# An antibody Fv against a basic patch on an OsmC family peroxiredoxin

The surface our binder covered on this bacterial OsmC family peroxiredoxin was mostly helical and rich in lysine and arginine, with a few acidic and hydrophobic side chains between them.

The target sequence: MSVSAQIKWIDGFQFVGRVGDGPAIILDNPEGGSGPSPMQVVLMGIAGCSGMDVVSILKKKRSTFKGLKINITGDRKEDHPKGYTKIQMEFLVYGQGVKPSDVERAVELSVTKYCSAIGSIQAEVDYSYRILEE

The starting antibody Fv: VH: QITLKESGPTLVKPTQTLTLTCTFSGFSLTEDKFGVSWIRQPPGKALEWLALIEYDDDKYNNPSLKSRLTVTKDTSKNQVVLTMTNMDPVDTATYYCARSDFLDYFDYWGQGTLVTVSS VL: DIQMTQSPSSLSTSVGDRVTITCRASQGITFFLAWYQQKPGKAPKLLIYEASFLQSGVASRFSGSGSGTDFTFTISSLQPEDVATYFCQQYDSTHSTFGQGTKLEIK

Binder residues carry HC or LC, for heavy or light chain, and unlabelled residues belong to the target. Numbering runs sequentially along each chain. All structures were computed, and every effect on binding was judged from a model's assessment of the interface, not measured. Each candidate was built on the template, meaning the best design so far.

## 1. HC K33Y

In the first heavy-chain loop, HC Lys33 lay against Ser101 and formed a salt bridge with Glu104. The predicted effect of K33Y on binding was positive, and the candidate became the template. The tyrosine kept the Ser101 contact, hydrogen-bonded to Glu104 and also rested against Arg105. A ring probably suited that arginine better than another positive charge did.

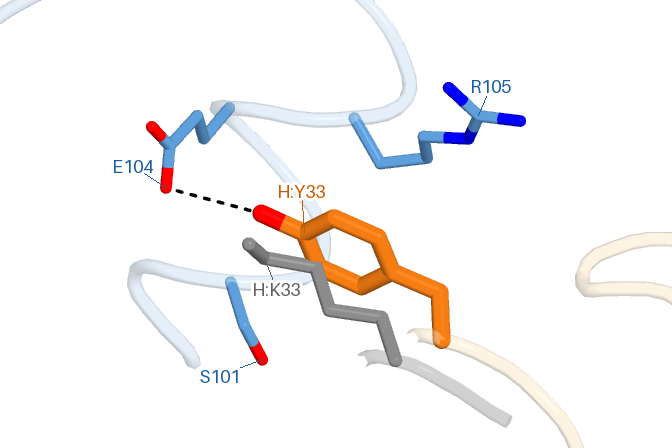
HC K33Y beside Ser101, Glu104 and Arg105, with the old side chain gray, the new one orange and target residues blue. Only one of the repeated predictions is pictured each time, with dashes for its possible hydrogen bonds; the description keeps to bonds found in a majority of the models.

## 2. HC D56Y and HC D58K

HC Asp56 and HC Asp58, both salt-bridged to Lys99, became tyrosine and lysine. The modelled interface rated far worse than the template's, and both changes were dropped. Neither new residue could be placed reliably. Losing the acidic pair was a plausible cause, though the two effects could not be separated.

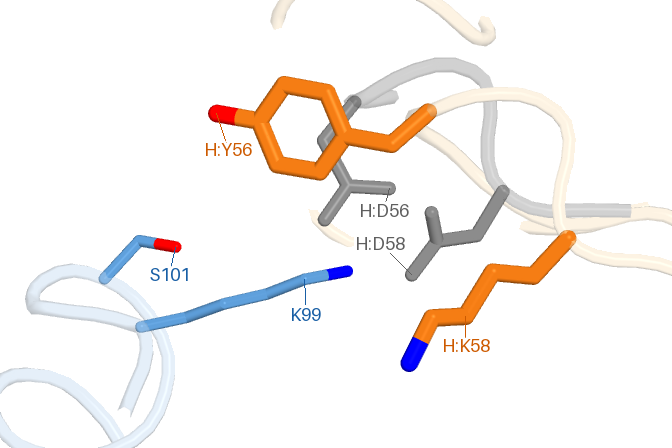
HC D56Y and HC D58K with Lys99 and Ser101.

## 3. HC Y60F

HC Tyr60 leaned on Arg62 and hydrogen-bonded to it. The binder was changed by Y60F, and no net effect on predicted binding followed, so the template stayed. Phenylalanine only grazed Arg62, suggesting that the tyrosine's contact had contributed little.

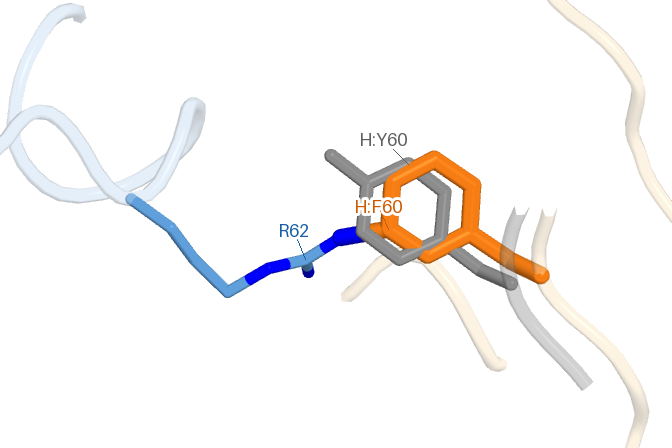
HC Y60F with Arg62.

## 4. HC F102D

HC Phe102, in the third heavy-chain loop, sat among the target's Lys61, Asp102, Arg105 and Leu109, with a backbone hydrogen bond to Lys61. In silico, F102D lowered affinity sharply, and it was rejected. The model found no dependable placement for the aspartate. A small charged group presumably could not replace the ring's packing, especially beside the target's own Asp102.

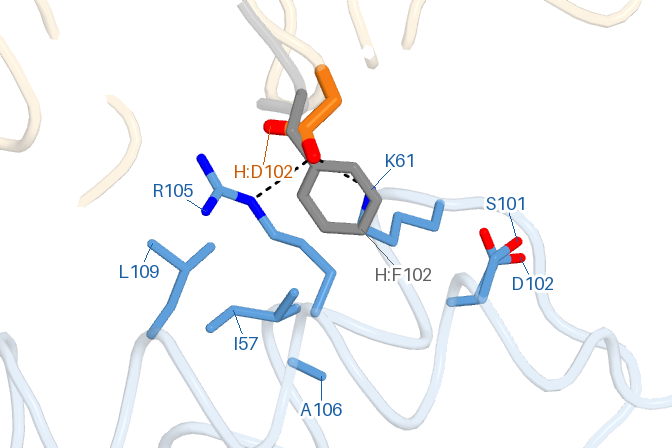
HC F102D with the target's Ile57, Lys61, Ser101, Asp102, Arg105, Ala106 and Leu109.

## 5. HC D104S

In the same loop, HC Asp104 lay against Lys60 and formed a salt bridge with it. When D104S was introduced, the complex was predicted to be weaker, so aspartate stayed. Serine hardly reached Lys60, and HC Tyr60 lost its hydrogen bond to Arg62. The missing charge pair was the likelier cause.

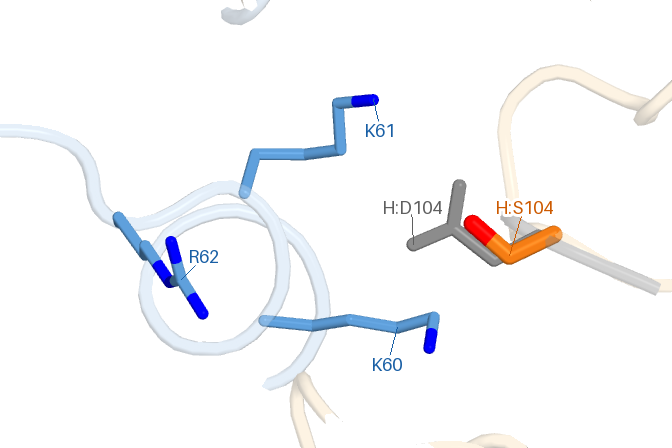
HC D104S with Lys60, Lys61 and Arg62.

## 6. HC Y60F and LC Y91T

HC Tyr60, the partner of Arg62, again became phenylalanine, while LC Tyr91, which had a backbone hydrogen bond to Lys60, became threonine. The computed effect on binding was neutral, and neither change was kept. HC Phe60 had no stable target contact, but LC Thr91 preserved the backbone bond, which evidently did not need a ring.

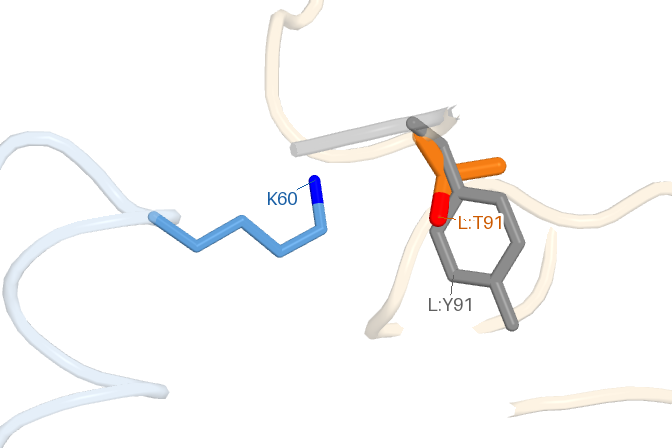
LC Y91T with Lys60.

## 7. HC Y33K and LC L54Q

HC Tyr33, which touched Ser101, Glu104 and Arg105, reverted to lysine, and LC Leu54, which had no lasting target contact, became glutamine. The interface was judged likely worse than the template's, and the candidate was set aside. HC Lys33 only brushed Ser101, HC Tyr55 stopped packing against that serine, and LC Gln54 remained unengaged. Given the first candidate, the lost tyrosine was the probable cause.

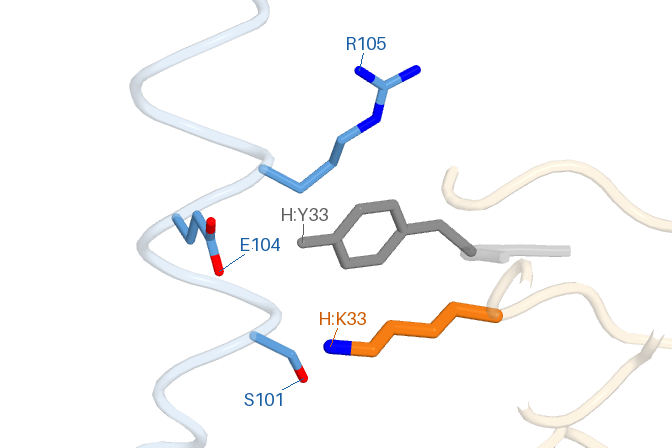
HC Y33K with Ser101, Glu104 and Arg105.

## 8. LC T30E and LC D92W

LC Thr30 had no regular partner on the target, and LC Asp92 only skimmed Lys60. They were changed to glutamate and tryptophan, and an enhancement of predicted binding followed, giving a new template. LC Glu30 hydrogen-bonded to Ser56 and LC Trp92 settled against Lys60, although HC Leu103 lost its backbone bond to that lysine. Either new contact could have supplied the gain.

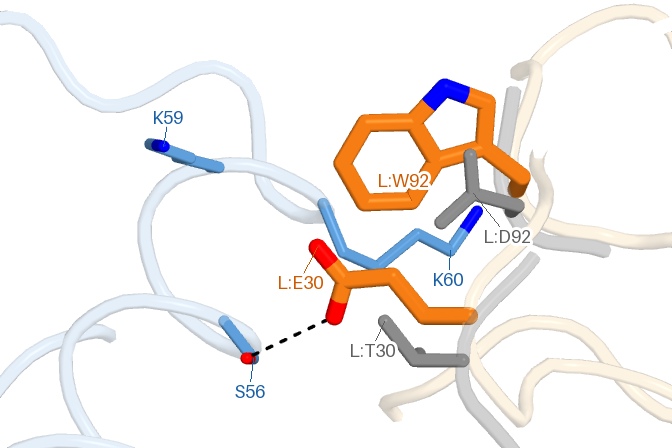
LC T30E and LC D92W with Ser56, Lys59 and Lys60.

## 9. LC S93D

In the third light-chain loop, LC Ser93 made only glancing contact with Lys60. By computation, S93D raised affinity, and it joined the template. The aspartate formed a salt bridge with Arg62, and LC Trp92 gained a backbone hydrogen bond to the same residue. These apparently outweighed the loss of the Arg62 contacts of HC Tyr60 (packing) and LC Thr94 (a hydrogen bond), and of LC Phe53's packing against Lys113.

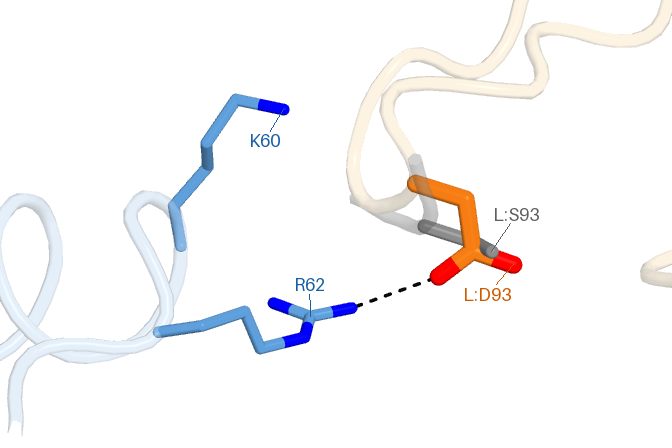
LC S93D with Lys60 and Arg62.

## 10. LC E30D

LC Glu30 hydrogen-bonded to Ser56. When E30D was introduced, the modelled complex was about as tight as before, and glutamate stayed. The shorter acid made the same bond, so exact length seemed unimportant.

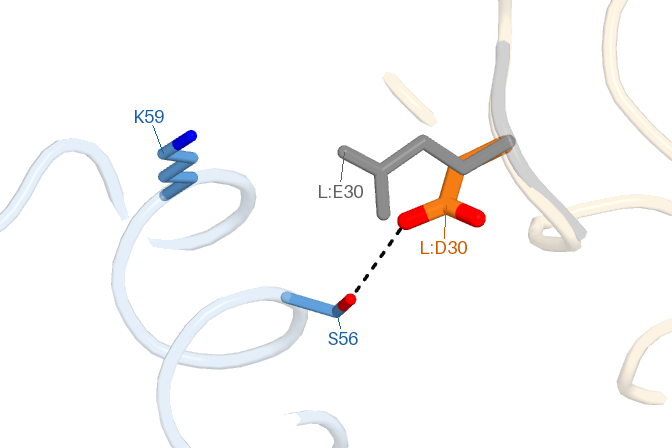
LC E30D with Ser56 and Lys59.

## 11. HC D58K and LC F32S

HC Asp58, salt-bridged to Lys99, became lysine, and LC Phe32, which covered Ser56 and Lys60, became serine. The predicted effect on binding was strongly negative, and the pair was discarded.

HC Lys58 bridged to the target's Asp102 but sat near the positive Lys99, while HC Asp56 ended up close to that same target aspartate. LC Ser32 held no stable contact, and LC Trp92 lost its packing against Lys59 and Lys60 and its backbone bond to Arg62. Repulsion and lost packing may both have contributed, despite new contacts from HC Tyr55 and HC Phe102.

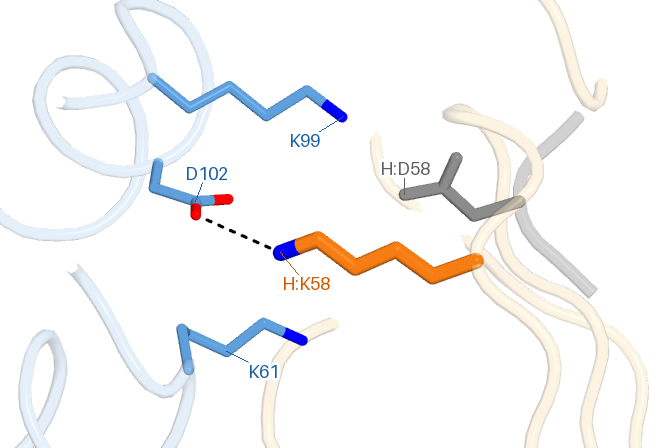
HC D58K with the target's Lys61, Lys99 and Asp102.

## 12. LC W92D

LC Trp92 lay across Lys59, Lys60 and Arg62, with backbone bonds to the last two. With W92D, the interface rated likely worse than the template's, so tryptophan stayed. Aspartate scarcely met Lys60, and contacts regained by HC Leu103 and LC Phe53 did not compensate. This reversal isolated the tryptophan's contribution, probably from its broad ring covering the hydrocarbon stems of the basic side chains.

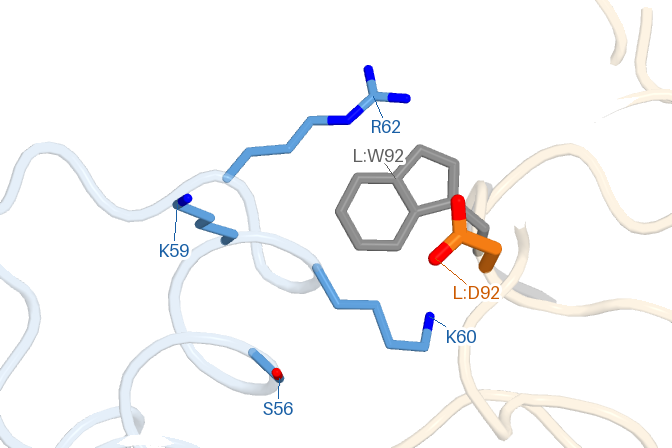
LC W92D with Ser56, Lys59, Lys60 and Arg62.

## 13. HC F102E and LC E30S

HC Phe102, nestled among the target's Lys61, Asp102, Arg105 and Leu109, became glutamate, and LC Glu30, bonded to Ser56, became serine. Severe impairment of predicted binding followed, and the template stood. Neither residue could be positioned with confidence. The resemblance to HC F102D pointed to the lost ring, though a cost from LC E30S could not be excluded.

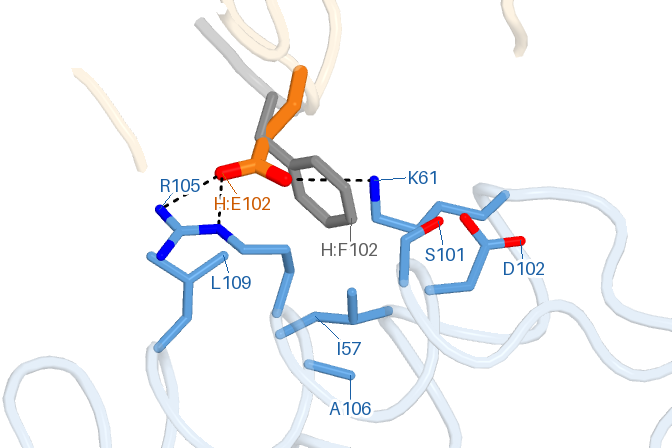
HC F102E with the target's Ile57, Lys61, Ser101, Asp102, Arg105, Ala106 and Leu109.

## 14. HC D104S and LC Y49R

HC Asp104 paired with Lys60, while the framework residue LC Tyr49 hydrogen-bonded to Lys113 and rested against it and Tyr114. In silico, D104S with Y49R lowered affinity, and neither was kept. The serine again hardly reached Lys60. LC Arg49 and LC Glu50 both hydrogen-bonded to Tyr114, but the arginine brought positive charge close to Lys113. Since HC D104S had been unfavorable alone, the arginine's own effect remained unclear.

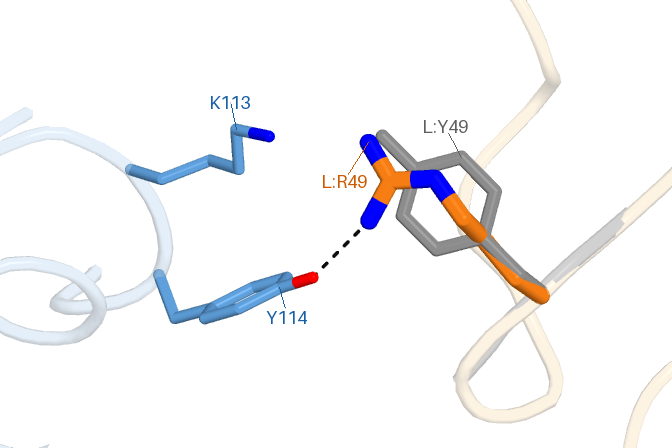
LC Y49R with Lys113 and Tyr114.

## 15. HC Y55T

In the second heavy-chain loop, HC Tyr55 lay against Ser101 and hydrogen-bonded to it. When Y55T was introduced, the predicted complex was weaker, and tyrosine stayed. Threonine made no persistent contact, and HC Tyr33 lost its bond to Glu104. Packing also lapsed between HC Leu103 and Ile57 and between LC Phe32 and Ser56. The large side chain may have helped seat the wider interface.

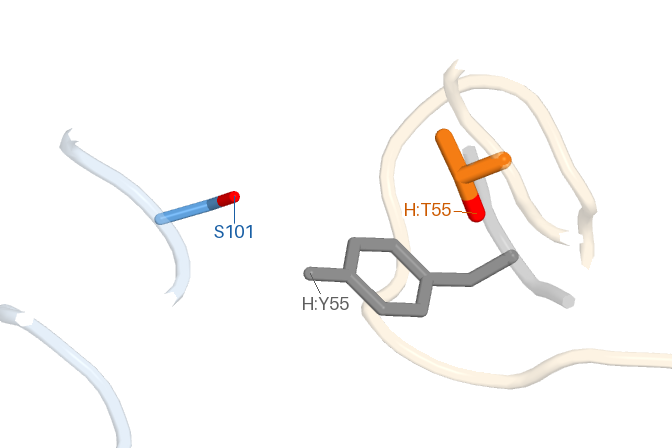
HC Y55T with Ser101.

## 16. HC Y55W

The same HC Tyr55, still bonded to Ser101, next became tryptophan. The computed effect on binding was neutral, leaving the template as it was. Tryptophan lay against Ser101 without the hydrogen bond, suggesting that aromatic bulk mattered more than the hydroxyl.

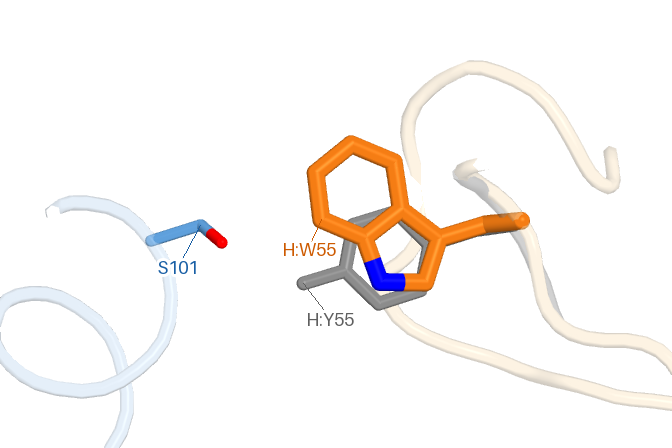
HC Y55W with Ser101.

## 17. LC F31Q

In the first light-chain loop, LC Phe31 only brushed Ser56. With F31Q, the interface rated likely equal to the template's, and the change was not adopted. Glutamine hydrogen-bonded to Ser56 while HC Leu103 lost its packing against Leu109, possibly an even trade.

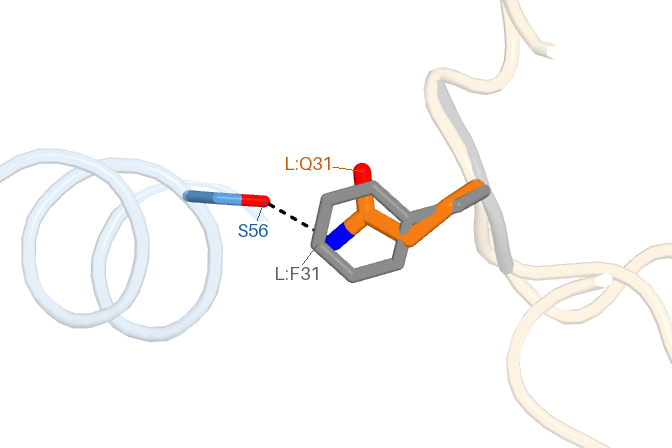
LC F31Q with Ser56.

## What this target wanted from a binder

The best design was candidate 9, carrying HC K33Y, LC T30E, LC D92W and LC S93D. It ranked far above the start, with moderate confidence in its predicted interface.

Its sequence: VH: QITLKESGPTLVKPTQTLTLTCTFSGFSLTEDYFGVSWIRQPPGKALEWLALIEYDDDKYNNPSLKSRLTVTKDTSKNQVVLTMTNMDPVDTATYYCARSDFLDYFDYWGQGTLVTVSS VL: DIQMTQSPSSLSTSVGDRVTITCRASQGIEFFLAWYQQKPGKAPKLLIYEASFLQSGVASRFSGSGSGTDFTFTISSLQPEDVATYFCQQYWDTHSTFGQGTKLEIK

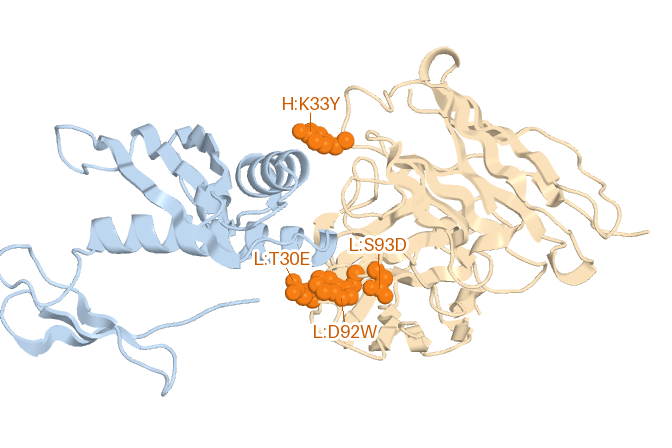
The whole final complex, with the target pale blue, the binder pale orange and side chains that differ from the start as orange spheres.

The predictions favored aromatic side chains at four positions: HC Phe102 against Lys61, Arg105 and Leu109, HC Tyr33 beside Glu104 and Arg105, tyrosine or tryptophan at HC 55 over Ser101, and LC Trp92 across Lys59, Lys60 and Arg62.

They favored acids where a salt bridge could form, with HC Asp104 at Lys60 and LC Asp93 at Arg62. HC Asp56 and HC Asp58 at Lys99, along with LC Phe32, also looked worth keeping, though they were changed only in combination. HC 60 and LC 30, 31 and 91 each tolerated a substitution.

The predictions argued against shrinking the key rings, removing the acid at Lys60 and, less certainly, pointing a lysine at Lys99. Even on this basic surface, an acid was a poor modelled substitute for a well-packed ring.